The target is an RNA polymerase sigma factor 70 region 4 type 2 domain-containing protein from an Oscillospiraceae bacterium.

Target sequence: MKHNIDLPNSEIERRINEQIHSERNRRILKMRLVDGMTYERIAEAVEMSPRYIRSLIRKLSNILNIA

Starting antibody Fv, numbered sequentially along each chain: VH: QVQLQQSGPELVRPGASVKMSCKASGYTFTDYIIHWVKQRPGQALEWIGMINPGYDYRTLNQKFRGKATLNVDKSSNTAYMQLSSLTSEDSAVYYCARARRVSFYWGQGTTLTVSS VL: DIQMTQSPASLSASVGETVTITCRASENIDNYLTWYQQKQGKSPQLLVYNAANLGEGVPSRFSGSGSGTQFSLKINSLQPEDFGGYFCQHSFKDPQTFGGGTKLEVK

Backbone model:
């Protein structure tokens, strides 16, 4: 099993595409987990609060087993 | 085995520019992010910025805007950092690191000395 | 920017002792706190990530704890190879920032 805190871009993207069905949530996750954008920049781009974005990403990252 | 090999030490004059390199091996270069970090003796380390070679994404610490420029060459698996308008405050060891939020692999560092 | 205040700046201890190093963040960083070890003249090496998770191959005498704004690194039963530099880093938001470091010296 690959180390869940040091996964390659390709594996993270694979897990998102396979397990996350909401296109909005896929976009948010890729911005954070693949591109490396900050919560604040993501929140601005999708017009949501940074607090909500951080909570959402934490929840979905746990589901994907991505630290 | 993952390795980040940095370019050798640099001795330069104030006002000049320098370009240092970080050659990656042992993994798919476009699958991970490269961070750059500055270390001066007696001071905390400073995060300069990051570049994601897989997605043409980069960001800099605001303190280094106008000072540092980050680039990659995917054909040679090499990340570059250019520092401009050098002053004695730029004398430091500079590291590249392969990381997401956590830096598991670090280069050996490039020592920059800015001296008249 | 989030300020990371690390203490002590230096610490003398003997082999076999237990020591604790602390980092305080100026605002909440959840558990996005990493500890590194850095020997003189060498690049940093990962010890603890997510505040409490040991890096691969890190001896169990190292442990991290804390969340929010207060964090600690504990080294039980110091070994000769444990002397050197230690620092924390947050990865909660940009810019990432580092603690000022702790030099752990043999008494």
């Amino acid at each position: 099993m690959k180390h869940n805190i040091d996964l390659p871009n390709s594996e993270i993207e694979r897990r998102i595409n396979e397990q996350i069905h909401s296109e909005r949530n896929r976009r948010i996750l890729k911005m954070r987990l693949v591109d490396g954008m900050t919560y604040e920049r993501i929140a601005e781009a999708v017009e949501m609060s940074p607090r909500y974005i951080r909570s959402l990403i934490r929840k979905l990252s746990n589901i994907l087993n991505i630290a | 085995q993952v390795q980040l090999q940095q370019s050798g030490p640099e001795l330069v004059r104030p006002g000049a520019s320098v370009k240092m390199s970080c050659k990656a091996s042992g993994y798919t270069f476009t699958d991970y992010i490269i961070h750059w970090v500055k270390q001066r003796p007696g001071q905390a380390l400073e995060w300069i910025g990051m570049i994601n070679p897989g997605y043409d994404y980069r960001t800099l610490n605001q303190k280094f805007r106008g000072k540092a420029t980050l680039n990659v060459d995917k054909s040679s698996n090499t990340a570059y950092m250019q520092l401009s308008s050098l002053t004695s405050e730029d004398s430091a060891v500079y590291y590249c690191a392969r990381a997401r939020r956590v830096s598991f692999y670090w280069g050996q560092g490039t020592t920059l000395t800015v001296s008249s | 920017d989030i300020q990371m205040t690390q203490s002590p700046a230096s610490l003398s201890a003997s082999v076999g002792e237990t020591v604790t190093i602390t980092c305080r963040a100026s605002e909440n960083i959840d558990n996005y706190l990493t500890w590194y070890q850095q020997k003189q003249g060498k690049s940093p090496q990962l010890l603890v990530y997510n505040a409490a998770n040991l890096g691969e191959g890190v001896p169990s005498r190292f442990s991290g704890s804390g969340s929010g704004t207060q964090f600690s690194l504990k080294i039980n039963s110091l070994q000769p190879e444990d002397f050197g530099g230690y620092f924390c880093q947050h990865s909660f938001k940009d810019p990432q920032t580092f603690g000022g470091g702790t030099k752990l010296e043999v008494k």

All structures and binding changes described here are computed predictions, not laboratory measurements.

## Design 1: light-chain Y49F

Light-chain Y49F removes the hydroxyl from a framework tyrosine that rests against target I5. Computationally, this variant binds comparably to the starting design, which is retained. Phenylalanine keeps the I5 contact, suggesting that the ring suffices for it.

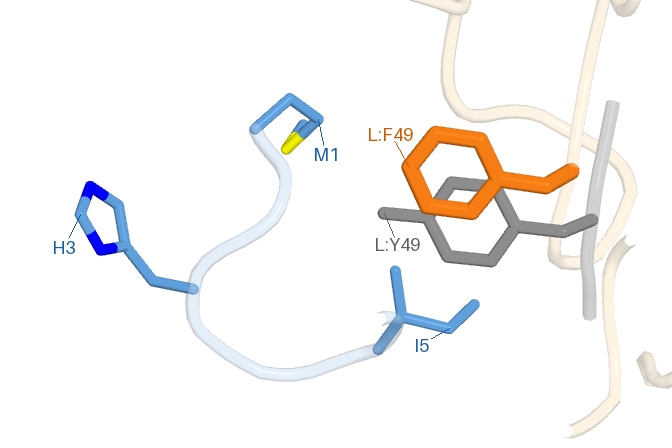
Light-chain Y49F is shown with target M1, H3 and I5, with the old side chain in gray, the new one in orange and target residues in blue. Here and below, any dashes link polar atoms that lie close in one sampled model; only those that persist from model to model count as bonds in the text.

## Design 2: heavy-chain D31E and R101F, light-chain F92Y

Before these mutations, heavy-chain D31 in CDR-H1 touches target P8 and hydrogen-bonds to N9 and S10. Heavy-chain R101 in CDR-H3 bonds to the backbone of target A67, and light-chain F92 in CDR-L3 lies against target R54. The triple variant should, by prediction, bind more tightly than the starting design, and it becomes the best design so far.

Heavy-chain E31 now reaches the backbone of both target N9 and S10 with its side chain. Heavy-chain F101 trades the A67 bond for packing against target R32, and light-chain Y92 adds a hydrogen bond to target R54. Any of these could contribute, and their effects cannot be separated.

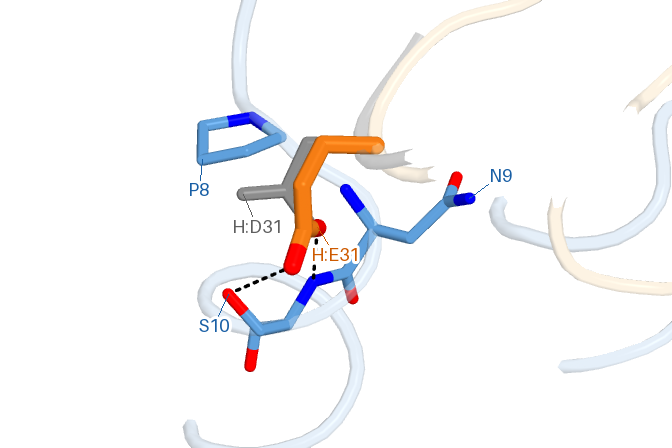
Heavy-chain D31E is shown with target P8, N9 and S10.

## Design 3: heavy-chain I33F

Heavy-chain I33F enlarges a CDR-H1 residue that only grazes target V34, D35 and G36. As modelled, the mutation is a gain for binding, and it is carried forward. The phenyl ring packs against this same stretch, where a target helix gives way to a loop. It probably fills space that isoleucine leaves open, outweighing the loss of some neighboring hydrogen bonds.

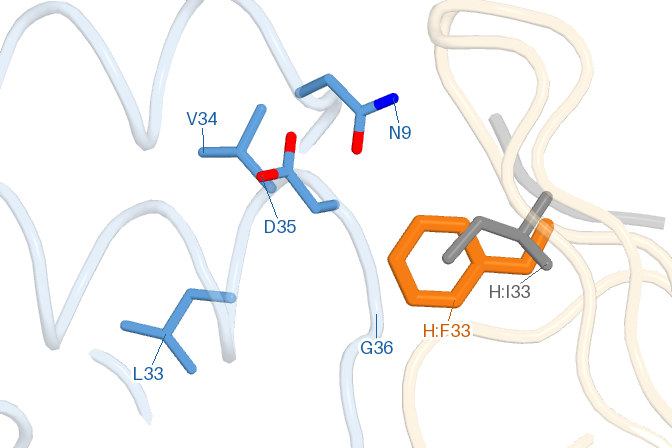
Heavy-chain I33F is shown with target N9 and L33 through G36.

## Design 4: heavy-chain Y57I

Heavy-chain Y57I replaces a CDR-H2 ring that lies over target G36 and M37. Predicted binding strength persists at about the same level, and the mutation is not kept. Isoleucine contacts target D35 instead. Elsewhere, heavy-chain T59 gains contact with target T38 while heavy-chain F101 loses target R32, among other shifts that may cancel out.

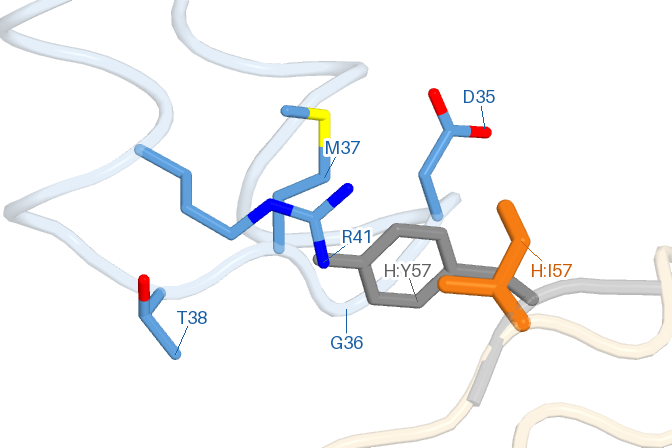
Heavy-chain Y57I is shown with target D35 through T38 and R41.

## Design 5: heavy-chain E31M, light-chain Y49F and E56Y

Heavy-chain E31 hydrogen-bonds to target N9 and S10, light-chain Y49 touches target I5, and light-chain E56 in CDR-L2 bonds to target H3. With all three replaced, the variant behaves in the model as a compromised binder relative to the best design so far, and it is set aside.

Heavy-chain M31 keeps its backbone bonds to target N9 but cannot reproduce those of the carboxylate. Light-chain F49 and Y56 both touch target H3, without a hydrogen bond. Since Y49F alone is neutral, the polar contacts lost at the other positions are the likelier cause.

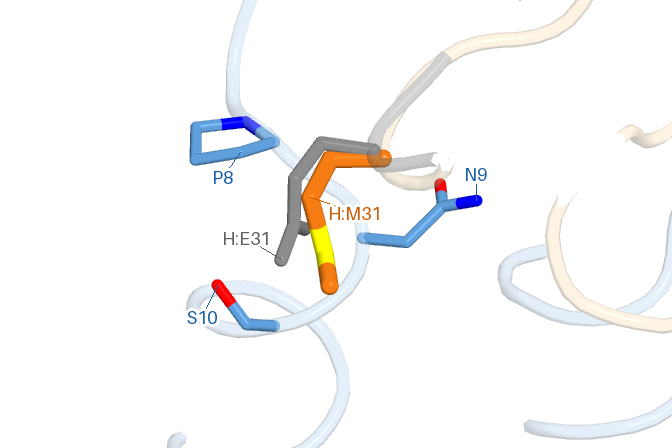
Heavy-chain E31M is shown with target P8, N9 and S10.

## Design 6: light-chain Y49H, E56Q and D94N

These light-chain mutations replace residues that contact target I5, H3 and T38, respectively. The predicted outcome is a loss of binding, and none is retained. Light-chain H49 and N94 preserve their packing, but Q56 has no stable contact with the target. Losing target H3 may matter, as may removing two negative charges from a binder that faces several arginines.

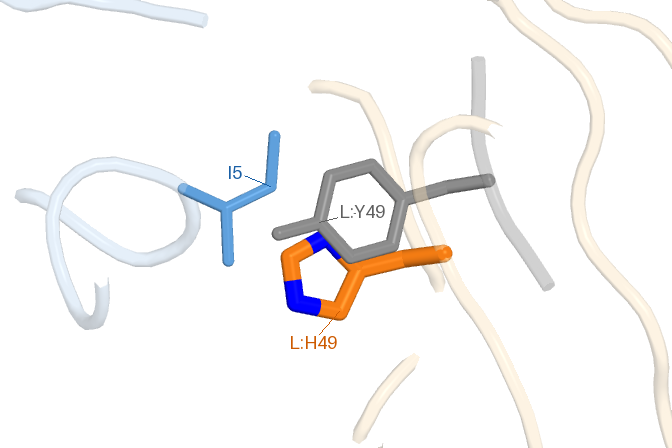
Light-chain Y49H is shown with target I5.

## Design 7: heavy-chain E31R

Heavy-chain E31R reverses the charge of the residue that engages target P8, N9 and S10. Computationally, the variant binds far less favorably than the best design so far, so glutamate stays. Arginine still bonds to target S10, but the side-chain bonds to the N9 and S10 backbone disappear, as does the bond from heavy-chain R100 to target L7. Target N9 and S10 begin a helix, where exposed backbone amides likely welcome a carboxylate and disfavor a positive charge.

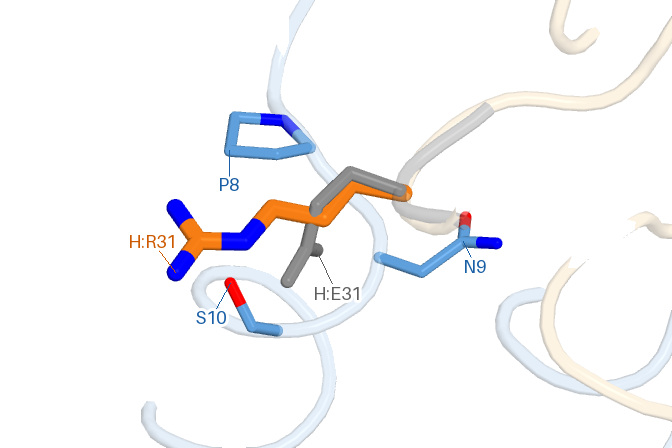
Heavy-chain E31R is shown with target P8, N9 and S10.

## Design 8: heavy-chain F33L and Y57L, light-chain Y49Q

These mutations remove three aromatic rings: heavy-chain F33 against target V34 through G36, heavy-chain Y57 against target G36 and M37, and light-chain Y49 against target I5. The variant is expected to bind much less tightly than the best design so far and is discarded.

Heavy-chain L33 makes only glancing contact, heavy-chain L57 shifts to target D35, and light-chain Q49 leaves target I5 for N4. Leucine at position 33 resembles the original isoleucine in its poor reach, making it a plausible contributor, although it is not tested alone.

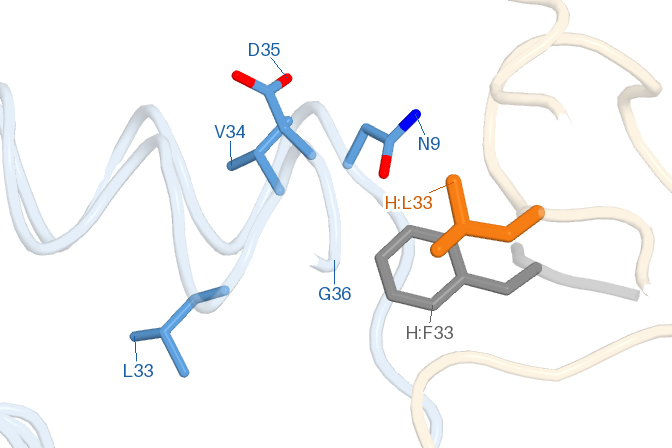
Heavy-chain F33L is shown with target N9 and L33 through G36.

## Design 9: heavy-chain Y57R

Heavy-chain Y57R puts a positive charge in place of the ring on target G36 and M37. Predicted binding strength shrinks, and tyrosine is kept. Arginine lies against target D35 without forming a salt bridge, while heavy-chain F33 and N52 lose contacts with that residue. Isoleucine makes a similar move at no cost, so the penalty may reflect these disturbed neighbors or repulsion from nearby target R41.

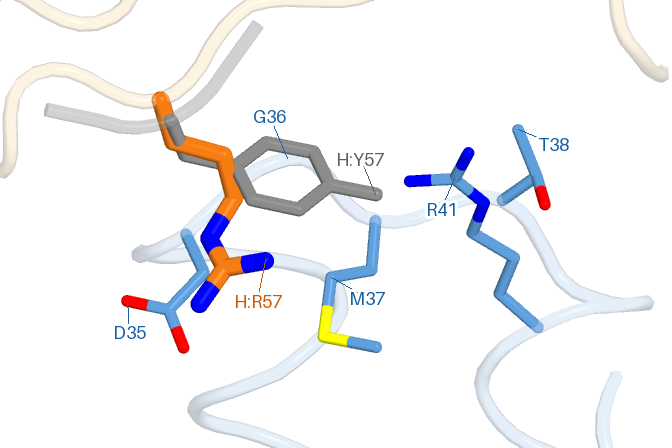
Heavy-chain Y57R is shown with target D35 through T38 and R41.

## Design 10: heavy-chain Y32T

Heavy-chain Y32T shortens a CDR-H1 residue that lies along target D6, L7 and P8 and hydrogen-bonds to the D6 backbone. As modelled, this is a large loss for binding, and it is rejected. Threonine gives up all of these contacts and merely brushes target N9. The loop appears to need tyrosine's reach and broad surface, perhaps with its hydroxyl.

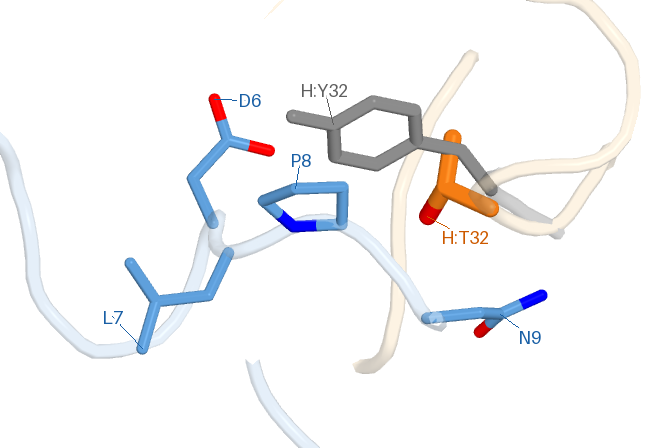
Heavy-chain Y32T is shown with target D6 through N9.

## Design 11: heavy-chain F104I

Heavy-chain F104I swaps a CDR-H3 ring touching target I5 and D6 for a branched aliphatic side chain. The variant behaves computationally as an improved binder and becomes the best design so far. Isoleucine touches the same residues, so the contacts do not explain the gain.

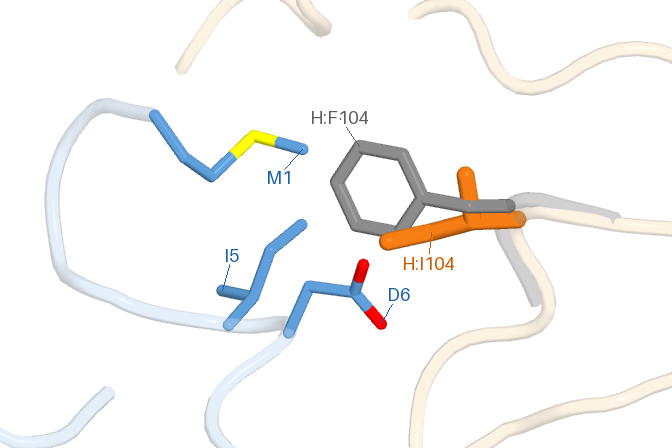
Heavy-chain F104I is shown with target M1, I5 and D6.

## Design 12: heavy-chain F101E, light-chain N31Y and Y49W

Heavy-chain F101 rests against target R32, light-chain N31 in CDR-L1 hydrogen-bonds to target R58, and light-chain Y49 touches target H3 and I5. The predicted outcome of replacing them is no real change in binding, and the mutations are not adopted.

Heavy-chain E101 forms a salt bridge with target R32, light-chain Y31 adds packing against target R58, and light-chain W49 extends to target A67. The cost of desolvating a new charge could offset these contacts, or the mutations could have opposing effects.

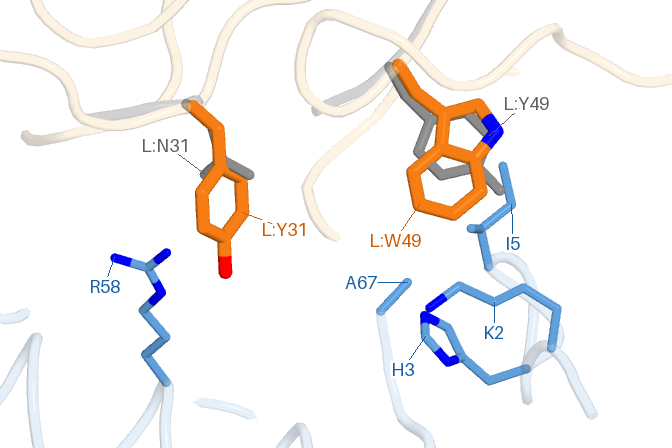
Light-chain Y49W and N31Y are shown with target K2, H3, I5, R58 and A67.

## Design 13: heavy-chain Y55K

Heavy-chain Y55K replaces a CDR-H2 tyrosine that sits against target D35. Computationally, the variant binds more favorably than the best design so far and takes its place. Lysine makes only slight contact with target V34 and D35, so direct contacts do not account for the result. Longer-range attraction to the D35 carboxylate is a possible reason.

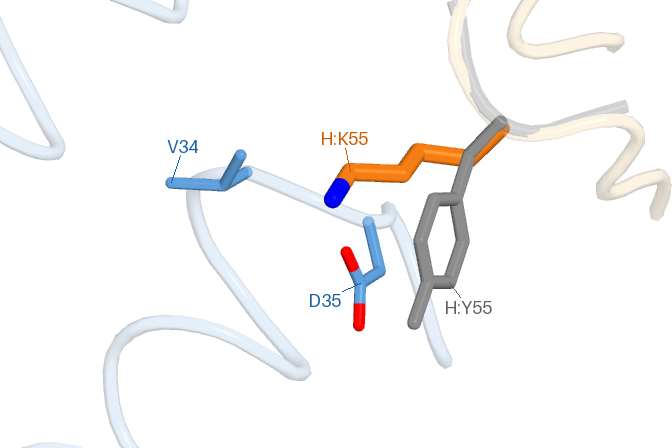
Heavy-chain Y55K is shown with target V34 and D35.

## Design 14: heavy-chain E31T

Heavy-chain E31T puts a short, neutral side chain where glutamate contacts target P8, N9 and S10. The variant is expected to bind less tightly than the best design so far and is dropped. Threonine retains only the bonds from its own backbone to target N9, and new packing elsewhere does not compensate. This supports a role for the carboxylate at the start of the helix.

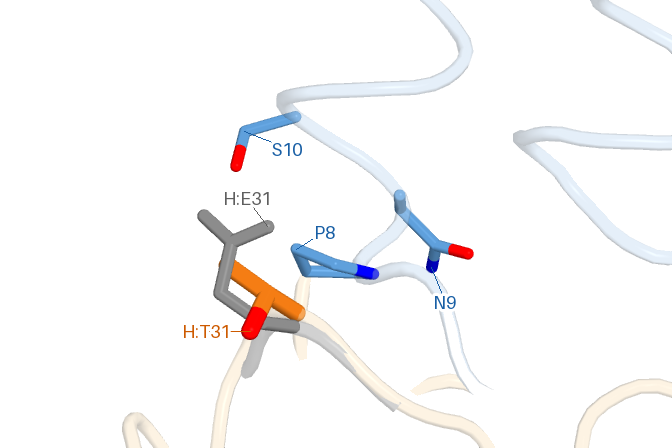
Heavy-chain E31T is shown with target P8, N9 and S10.

## Design 15: heavy-chain Y57I, light-chain D94E and Q96F

Heavy-chain Y57 covers target G36 and M37. In CDR-L3, light-chain D94 touches target T38, while light-chain Q96 has no lasting target contact. As modelled, the combined mutations are a gain for binding, and all are kept.

Light-chain E94 holds target T38 and adds a salt bridge to R32, which light-chain F96 only skims. Heavy-chain I57 moves to target D35. Because Y57I alone is neutral in an earlier background, the light-chain pair is the likelier source of the gain, possibly through the longer reach of glutamate.

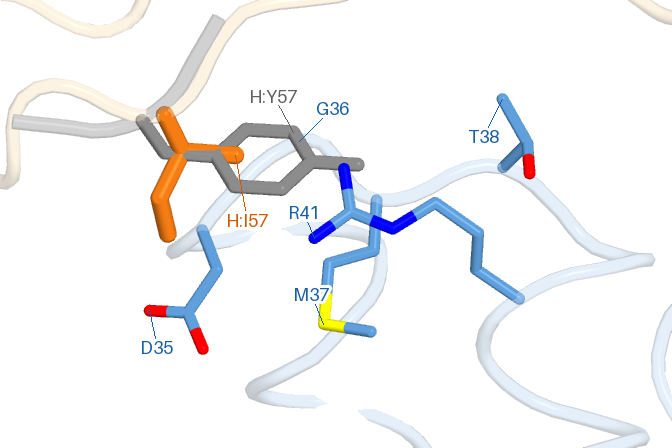
Heavy-chain Y57I is shown with target D35, G36, M37, T38 and R41.

## Overall result

Design 15 is the best overall and is predicted to bind far better than the starting design. It carries heavy-chain D31E, I33F, Y55K, Y57I, R101F and F104I, with light-chain F92Y, D94E and Q96F. Its interface is modelled with confidence and now includes a salt bridge between heavy-chain K55 and target D35.

Final sequence: VH: QVQLQQSGPELVRPGASVKMSCKASGYTFTEYFIHWVKQRPGQALEWIGMINPGKDIRTLNQKFRGKATLNVDKSSNTAYMQLSSLTSEDSAVYYCARARFVSIYWGQGTTLTVSS VL: DIQMTQSPASLSASVGETVTITCRASENIDNYLTWYQQKQGKSPQLLVYNAANLGEGVPSRFSGSGSGTQFSLKINSLQPEDFGGYFCQHSYKEPFTFGGGTKLEVK

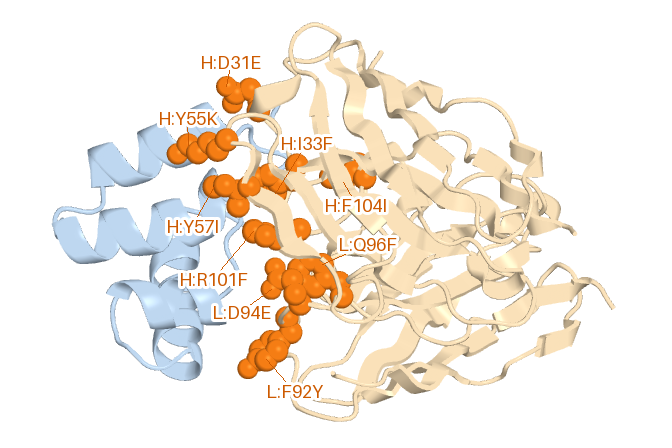
The final complex is shown with the target in pale blue, the binder in pale orange and the side chains that differ from the start as orange spheres.

## What the predictions favor

The clearest preferences lie in CDR-H1. The predictions favor glutamate at heavy-chain 31 against target N9 and S10, tyrosine at heavy-chain 32 along target D6 through P8, and phenylalanine at heavy-chain 33 over target V34 through G36. They also favor isoleucine at heavy-chain 104 beside target I5 and lysine at heavy-chain 55 near target D35.

Heavy-chain F101 and light-chain Y92, E94 and F96, near target R32 and R54, are supported only in combinations. Heavy-chain R98 pairs with target D6, heavy-chain R100 bonds to target N9, and light-chain D30 pairs with target R54 and R58, although no design varies them.

Light-chain 49 tolerates phenylalanine, and heavy-chain 57 tolerates isoleucine. The predictions argue against neutral or positive residues at heavy-chain 31, arginine at heavy-chain 57, and smaller side chains in place of the rings at heavy-chain 32 and 33.